# Side-chain swaps in a minibinder against NsrR

The target was the HTH-type transcriptional regulator NsrR from Exiguobacterium.

Target sequence: MRITQYTDHTIRLLLYLGSNQEDFKKIEDIADHYIISSNHLRKVMRHLSSLRYTETRRGPLGGIRLRRRPHEINIGRLFREIEPLHLIEQIDSPLFPFSNINERWKSMFDQALDAFLKELDKYTLADLIDNPDELFTHLSLK

Starting binder sequence: MSVAARVLKQQAEGYETLVSEEDREDNDPVEAAPRERIRRLRQRLLRLLDQGNPPLGEGARIRQEIVETFMQ

Backbone model:
Amino acid sequence: MRITQYTDHTIRLLLYLGSNQEDFKKIEDIADHYIISSNHLRKVMRHLSSLRYTETRRGPLGGIRLRRRPHEINIGRLFREIEPLHLIEQIDSPLFPFSNINERWKSMFDQALDAFLKELDKYTLADLIDNPDELFTHLSLK
Amino acid sequence: MSVAARVLKQQAEGYETLVSEEDREDNDPVEAAPRERIRRLRQRLLRLLDQGNPPLGEGARIRQEIVETFMQ
Repeated sequence: MRITQYTDHTIRLLLYLGSNQEDFKKIEDIADHYIISSNHLRKVMRHLSSLRYTETRRGPLGGIRLRRRPHEINIGRLFREIEPLHLIEQIDSPLFPFSNINERWKSMFDQALDAFLKELDKYTLADLIDNPDELFTHLSLK
Repeated sequence: MSVAARVLKQQAEGYETLVSEEDREDNDPVEAAPRERIRRLRQRLLRLLDQGNPPLGEGARIRQEIVETFMQ
């Protein structure tokens, strides 16, 4: 299982914003920091705002910031909301025609998905940014 | 309901804010053309997930199409 570029950029955006929750950040600065397309991050930003993780403000003092505290941002819930899990796409692919083996196979993968998401449910964004000063240092790396 | 079906349903429900008239950001380029397409895809996904044994691969493909429409 591989996380998508979309999910990776979402996590990076949230980490950047989590380092200082009060200030609005310019999307261009975040894009420059990670060397990511500003257009792509703007789309990620719109999706996160629609899910109420972030808020935006127009104008020269505006930008994007977190709407929730990092400890309120559950990683497992975030993954359920944003990650296209390719495992789900294969659940309908029967191994054999007319066989209950197909249902057992689906059940095995569904249980594996549940375990994966439940493990992520143990963590919040705050668990990732336990040391904000250290996080800023590492975010300058590529 | 399977975990996969619950995940897809949660995603479909979360897209309501992308198609809501209450979200009136005037300079949001997504609002112009693709909002109605996202609305139709979301409705199709929710109807599909209401089946007793929903075709989850199709559901995942519809969900991916919503994301691609939003990200265009």

Every structure and binding effect described here was predicted by computation, not measured.

## Round 1

The binder swaps P55→D and R63→Q were expected to enhance affinity greatly. On helix 3, glutamine kept arginine's contact with target P84 without the positive charge. Loop residue D55 sat near target D92, normally an unfavorable pairing of like charges. Elsewhere, binder E25 gained a salt bridge to target R46, which may have helped, but the swapped residues' own contacts did not explain the gain. This variant became the parent sequence.

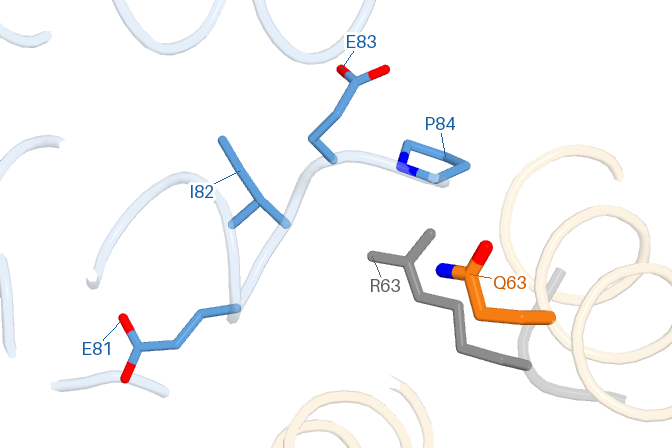
R63→Q beside target E83 and P84, with the old side chain in gray, the new in orange and target residues in blue. Each close-up shows one of several predicted models, with close polar atoms joined by dashes; the text counts only contacts that most of the models share.

## Round 2

Together, D28→E and R61→Y were expected to reduce affinity. Binder D28 had formed a salt bridge with target R46, whereas the longer glutamate made only a backbone hydrogen bond. Binder E25 lost its bridge to that arginine too, so weaker charge pairing was a plausible cause. Position 61 only grazed target E89 with either side chain.

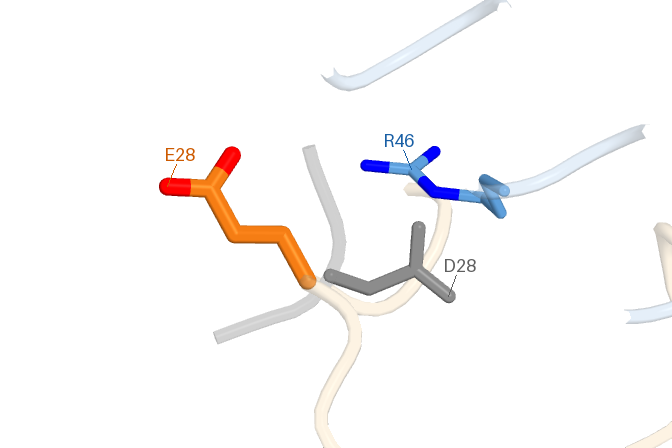
D28→E next to target R46.

## Round 3

Q11→R and A60→G brought a large drop in expected affinity, and the binder could not be placed reliably. In the parent sequence, Q11 hydrogen-bonded to the backbone of target R80 and E83, while A60 rested against target I88 and E89. Arginine may have fitted that backbone less well, or glycine may have removed useful packing and loosened helix 3.

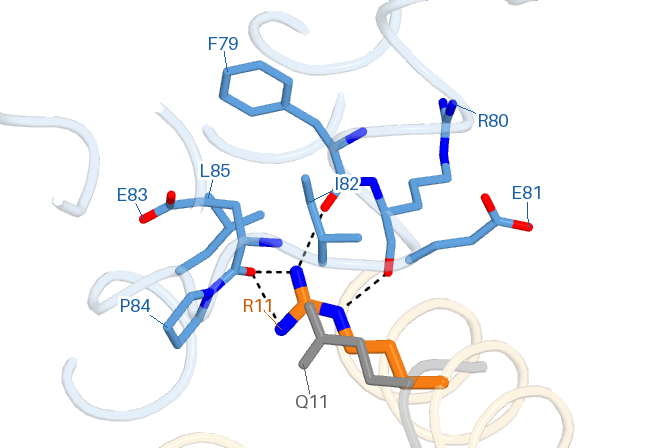
Q11→R along target residues F79 to L85.

## Round 4

The combination of V3→A, D23→E, D26→L and G57→Y was expected to reduce affinity. Alanine lost valine's packing against target D110 and L113, leucine gave up a salt bridge to target R58, and E23 found no lasting partner. Binder Y57 added contact with target E89, apparently too little to compensate. No swap could be blamed individually.

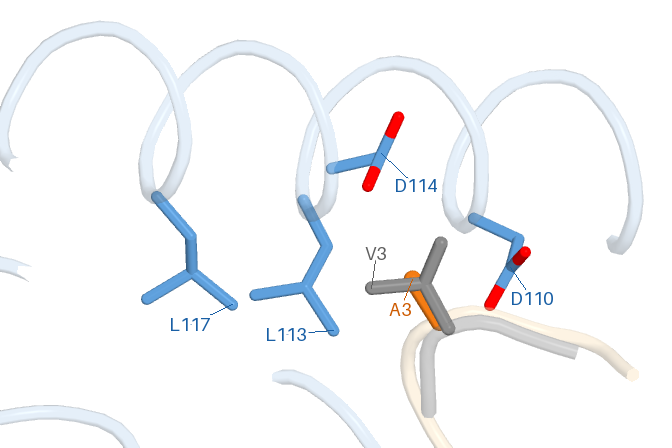
V3→A facing target D110, L113, D114 and L117.

## Round 5

With L56→M and Q64→L, affinity was expected to fall sharply. No dependable complex emerged. Binder L56 had lain against target D92, and Q64 had hydrogen-bonded to target H86 and E89. A leucine side chain cannot make those bonds and probably suited that polar patch poorly, though the methionine may also have contributed.

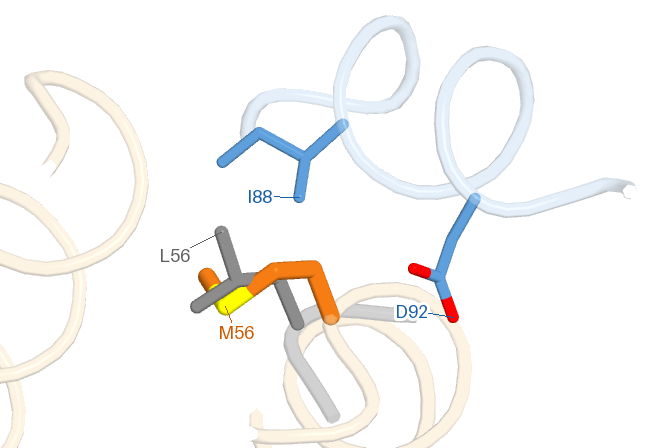
L56→M near target I88 and D92.

## Round 6

L18→A and F70→W left expected affinity about the same. Binder F70 had nestled among target Y6, K43 and H47. Tryptophan kept an aromatic ring there, traded target H47 for R46, and hydrogen-bonded to target Y6 and the K43 backbone. Binder position 18 made the opposite trade, from target R46 to H47. Gains and losses may have balanced, and the parent sequence was retained.

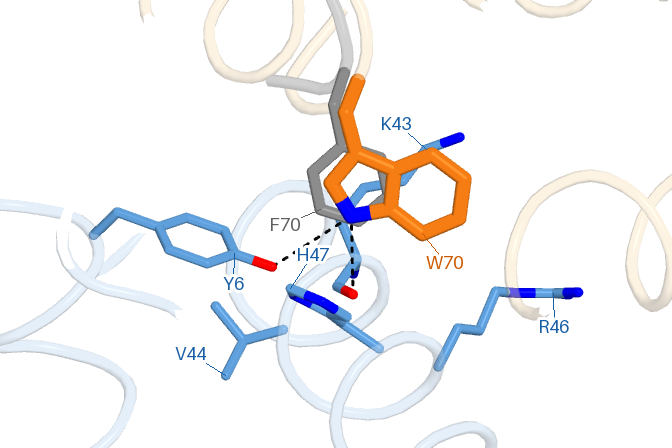
F70→W among target Y6, K43, R46 and H47.

## Round 7

The swaps S2→N, Q63→M, Q64→R and Q72→Y were expected to make little difference to affinity. Binder R64 replaced glutamine's hydrogen bonds with a salt bridge to target E89, plausibly a fair exchange. Binder M63 lost hold of target P84, Y72 merely brushed target K43, and position 2 stayed peripheral. None of the swaps was carried forward.

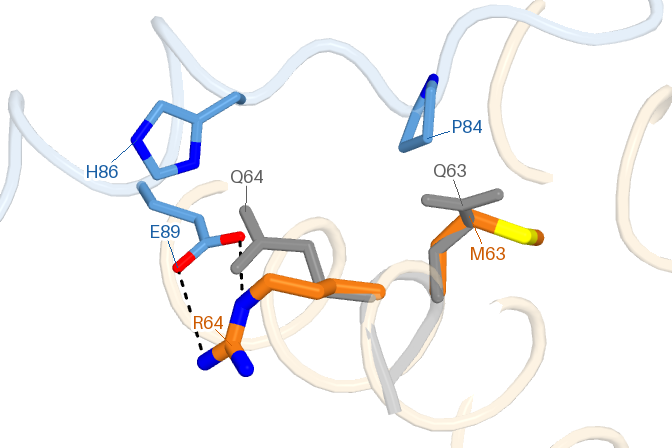
Q64→R and Q63→M beside target P84, H86 and E89.

## Round 8

Combining Q11→K, L18→Y, L56→G and R61→Q was expected to reduce affinity severely. The binding geometry was uncertain, leaving only the old contacts as clues. Lysine lacks the amide with which Q11 had bonded to the target backbone, and the replaced leucines had touched target R46 and D92. Binder R61 had hardly engaged the target, making it a less obvious suspect.

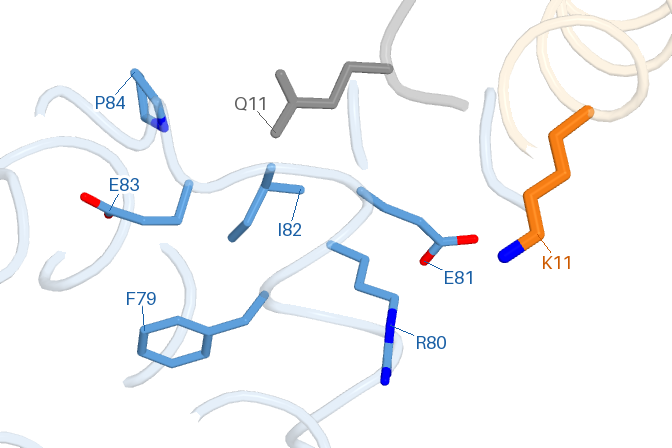
Q11→K near target R80 to E83, with the variant laid onto the parent sequence's pose.

## Round 9

For A4→I, Q11→K, L56→K and M71→L, the prediction was much weaker binding, without a trustworthy structure. Binder A4 had sat close to target I88 and D110, where branched isoleucine may have been too bulky, and M71 had reached target Y6 and H40. Positions 11 and 56 had changed together again, so their effects could not be separated.

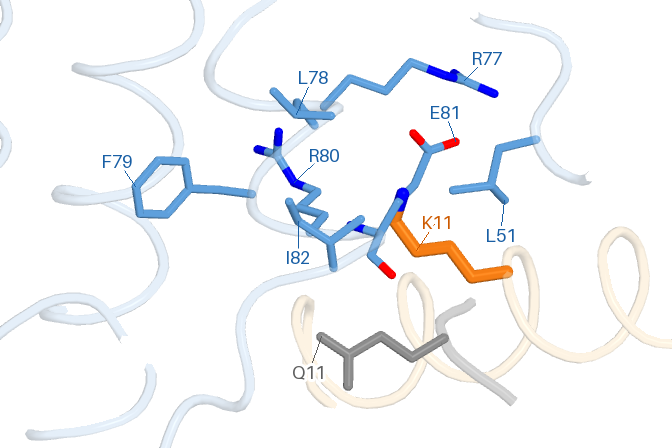
Q11→K near target L51 and R77 to I82, with the variant overlaid on the parent sequence's pose.

## Round 10

Pairing Q10→E with F70→W was expected to reduce affinity. Tryptophan sat much as in round 6, though without its hydrogen bond to target Y6. Binder E10 lost glutamine's contact with target E81, perhaps through repulsion between the acids. Since tryptophan had been tolerated earlier, suspicion fell on E10, although that earlier variant had also differed at position 18.

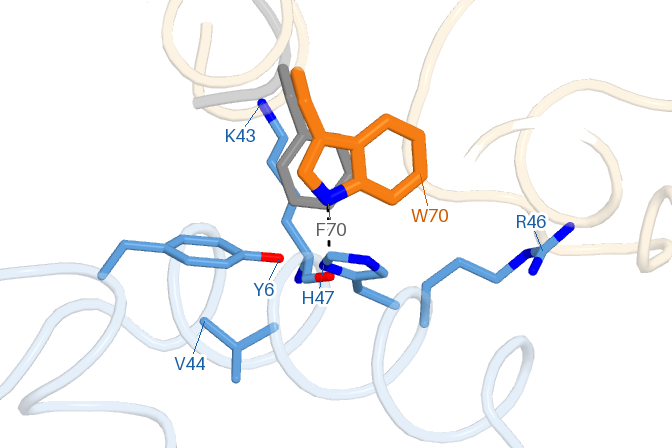
F70→W against target Y6, K43, V44, R46 and H47.

## Round 11

E25→D, P29→F, P54→K and L56→Y were expected to reduce affinity greatly, and the model settled on no convincing arrangement. Shortening binder E25 may have broken its salt bridge to target R46. Binder P29 had fitted against target R42, K43 and R46, where phenylalanine would need more room. The other swaps could have reshaped the loop beside target D92.

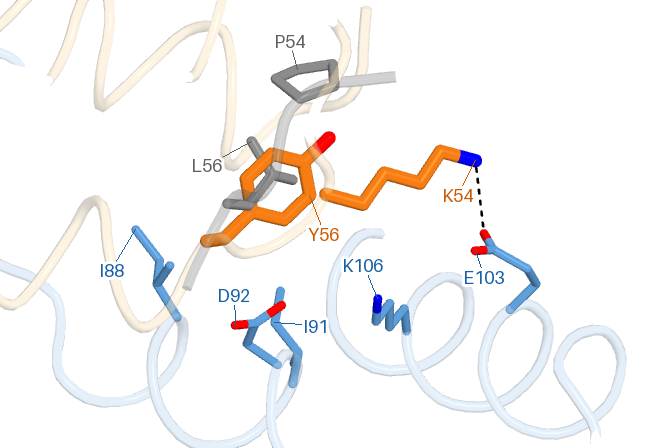
L56→Y and P54→K with target I88, I91, D92, E103 and K106.

## Round 12

After L8→F and Q64→N, expected affinity was far lower. The local contacts did not explain this: phenylalanine kept target I88 and added L85, while asparagine preserved the hydrogen bonds to target H86 and E89. Farther away, binder Y15, T17 and E25 lost contacts with target H47 or R46, suggesting that the altered side-chain sizes had shifted helix 1.

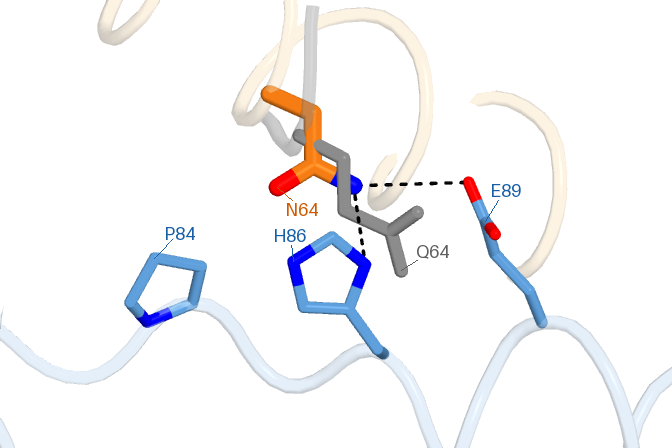
Q64→N facing target P84, H86 and E89.

## Round 13

Q10→E with T17→H was expected to weaken binding substantially. No reliable placement was found. Glutamate again put an acid where the binder had touched target E81, consistent with the repulsion proposed in round 10. The bulkier histidine may also have disturbed the backbone hydrogen bond between binder position 17 and target R46.

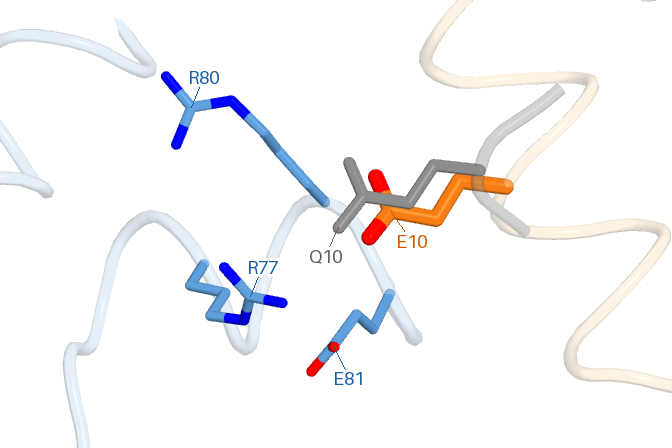
Q10→E near target R77, R80 and E81.

## Round 14

M1→D, D26→S, R42→A and E68→D were expected to enhance affinity greatly. None of the new residues held a steady target contact, and serine even gave up the salt bridge to target R58. Elsewhere, binder Q11 gained packing against target R80, L18 moved from target R46 to S50, and E21 hydrogen-bonded to that serine. Helix 1 may have become better seated, but the contacts did not reveal which swap was responsible. This variant became the parent sequence.

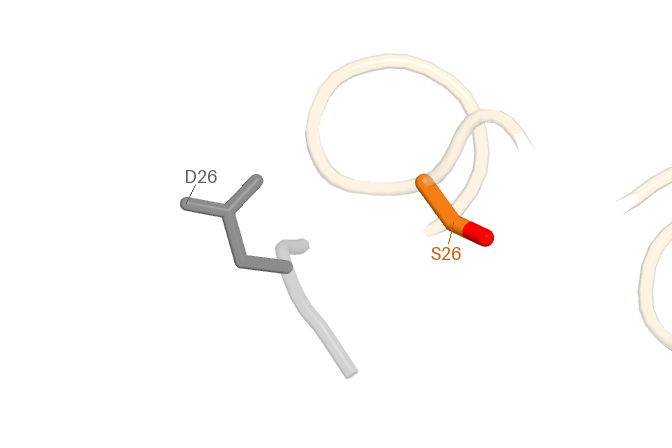
D26→S with the old binder laid onto the new pose and no target residue close enough to draw.

## Round 15

Against the new parent sequence, Q11→R and F70→Q were expected to reduce affinity sharply. Arginine still hydrogen-bonded to the backbone of target R80 and E83, and also reached target F79. Binder Q70 kept a backbone hydrogen bond but lost all the ring's packing against target Y6, K43, R46 and H47. That loss seemed the likelier cause, though arginine could not be cleared.

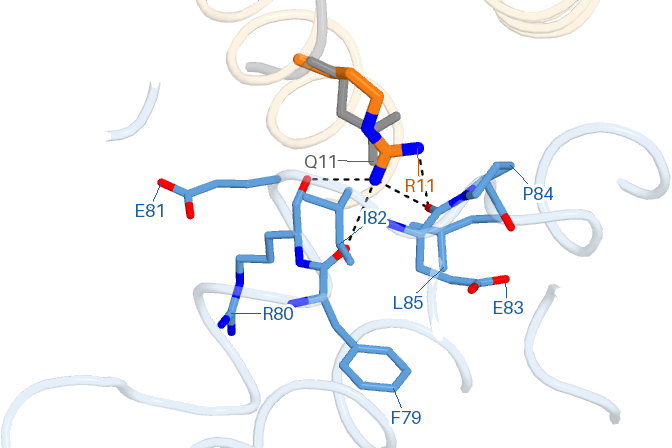
Q11→R beside the target stretch from F79 to L85.

## Round 16

L18→M, E21→Q, D55→E and F70→E produced a steep fall in expected affinity. Neutralizing binder E21 removed its salt bridge to target R52, and the hydrogen bond to target S50 went too. Binder E70 hydrogen-bonded to target Y6 but covered much less of the patch the ring had occupied. Either loss could have mattered. Binder M18 kept leucine's partners, and E55 remained near the like charge of target D92.

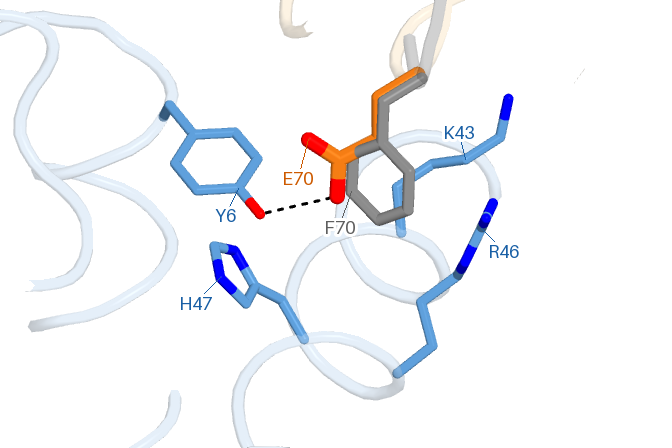
F70→E among target Y6, K43, R46 and H47.

## Round 17

Introducing V3→F, A4→F, T17→P and M71→F was expected to reduce affinity heavily. No credible complex resulted. Large rings may have crowded target I88, D110 and L113, where small binder residues had fitted, and proline could have kinked helix 1. Phenylalanine may also have adapted less readily than flexible M71 to target Y6, H40 and K43.

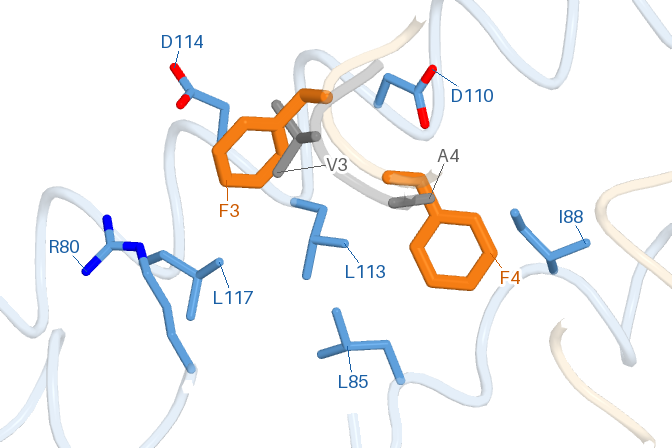
V3→F and A4→F facing target I88, D110, L113 and D114.

## Round 18

With V7→I, E13→R, D68→E and F70→H, expected affinity was essentially unchanged. Isoleucine exchanged contact with target R80 for the hydrophobic target residues L85, L113 and L117. Histidine kept a ring against target Y6 and K43 and hydrogen-bonded to them, perhaps offsetting its lost contact with target R46 and H47. Binder positions 13 and 68 had no steady partners. The swaps were not adopted.

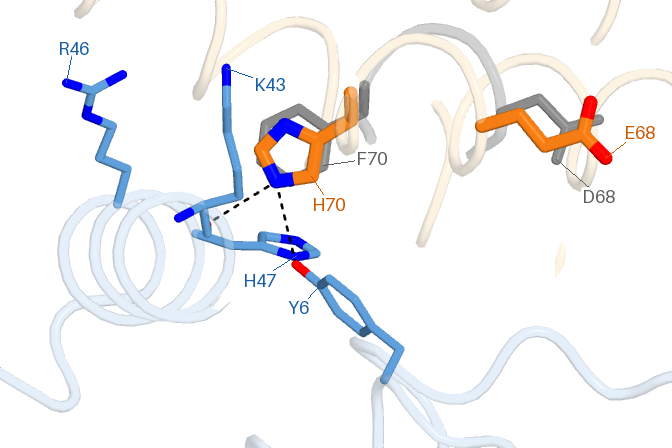
F70→H and D68→E with target Y6, K43, R46 and H47.

## What the predictions favored

The best design came from round 14 and carried M1→D, D26→S, R42→A, P55→D, R63→Q and E68→D. Its interface was modelled with confidence, and its expected affinity was far above that of the start.

Final binder sequence: DSVAARVLKQQAEGYETLVSEEDRESNDPVEAAPRERIRRLAQRLLRLLDQGNPDLGEGARIQQEIVDTFMQ

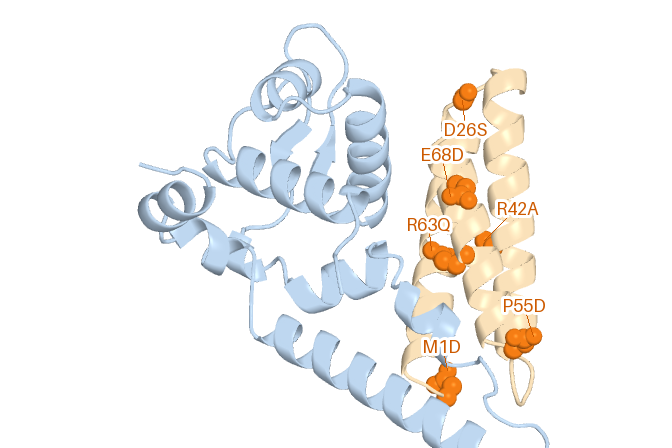
The final complex, with the target in pale blue, the binder in pale orange and side chains that differ from the start as orange spheres.

On binder helix 1, the predictions favored compact hydrophobic residues at positions 3 and 4 against target I88, D110 and L113, leucine at 8 against target I88, and glutamine at 11 for the backbone of target R80 and E83. Farther along, binder Y15 and L18 met target H47, while the acids E21 and E22 paired with target R52 and R46, respectively.

On helix 3, they favored alanine at 60 against target I88 and E89, methionine at 71 against target Y6, H40 and K43, and an aromatic ring at 70. Tryptophan and histidine were tolerated there, whereas glutamine and glutamate appeared only in variants predicted to bind far more weakly.

The predictions also argued against an acid at binder position 10, a basic residue at 11, bulky rings at 3, 4 or 8, leucine or asparagine at 64, and replacing L56. Every swap came with others, so these preferences remained inferences. Both predicted gains came from swaps at the edge of the interface or outside it, which favored preserving the central contacts while varying their surroundings.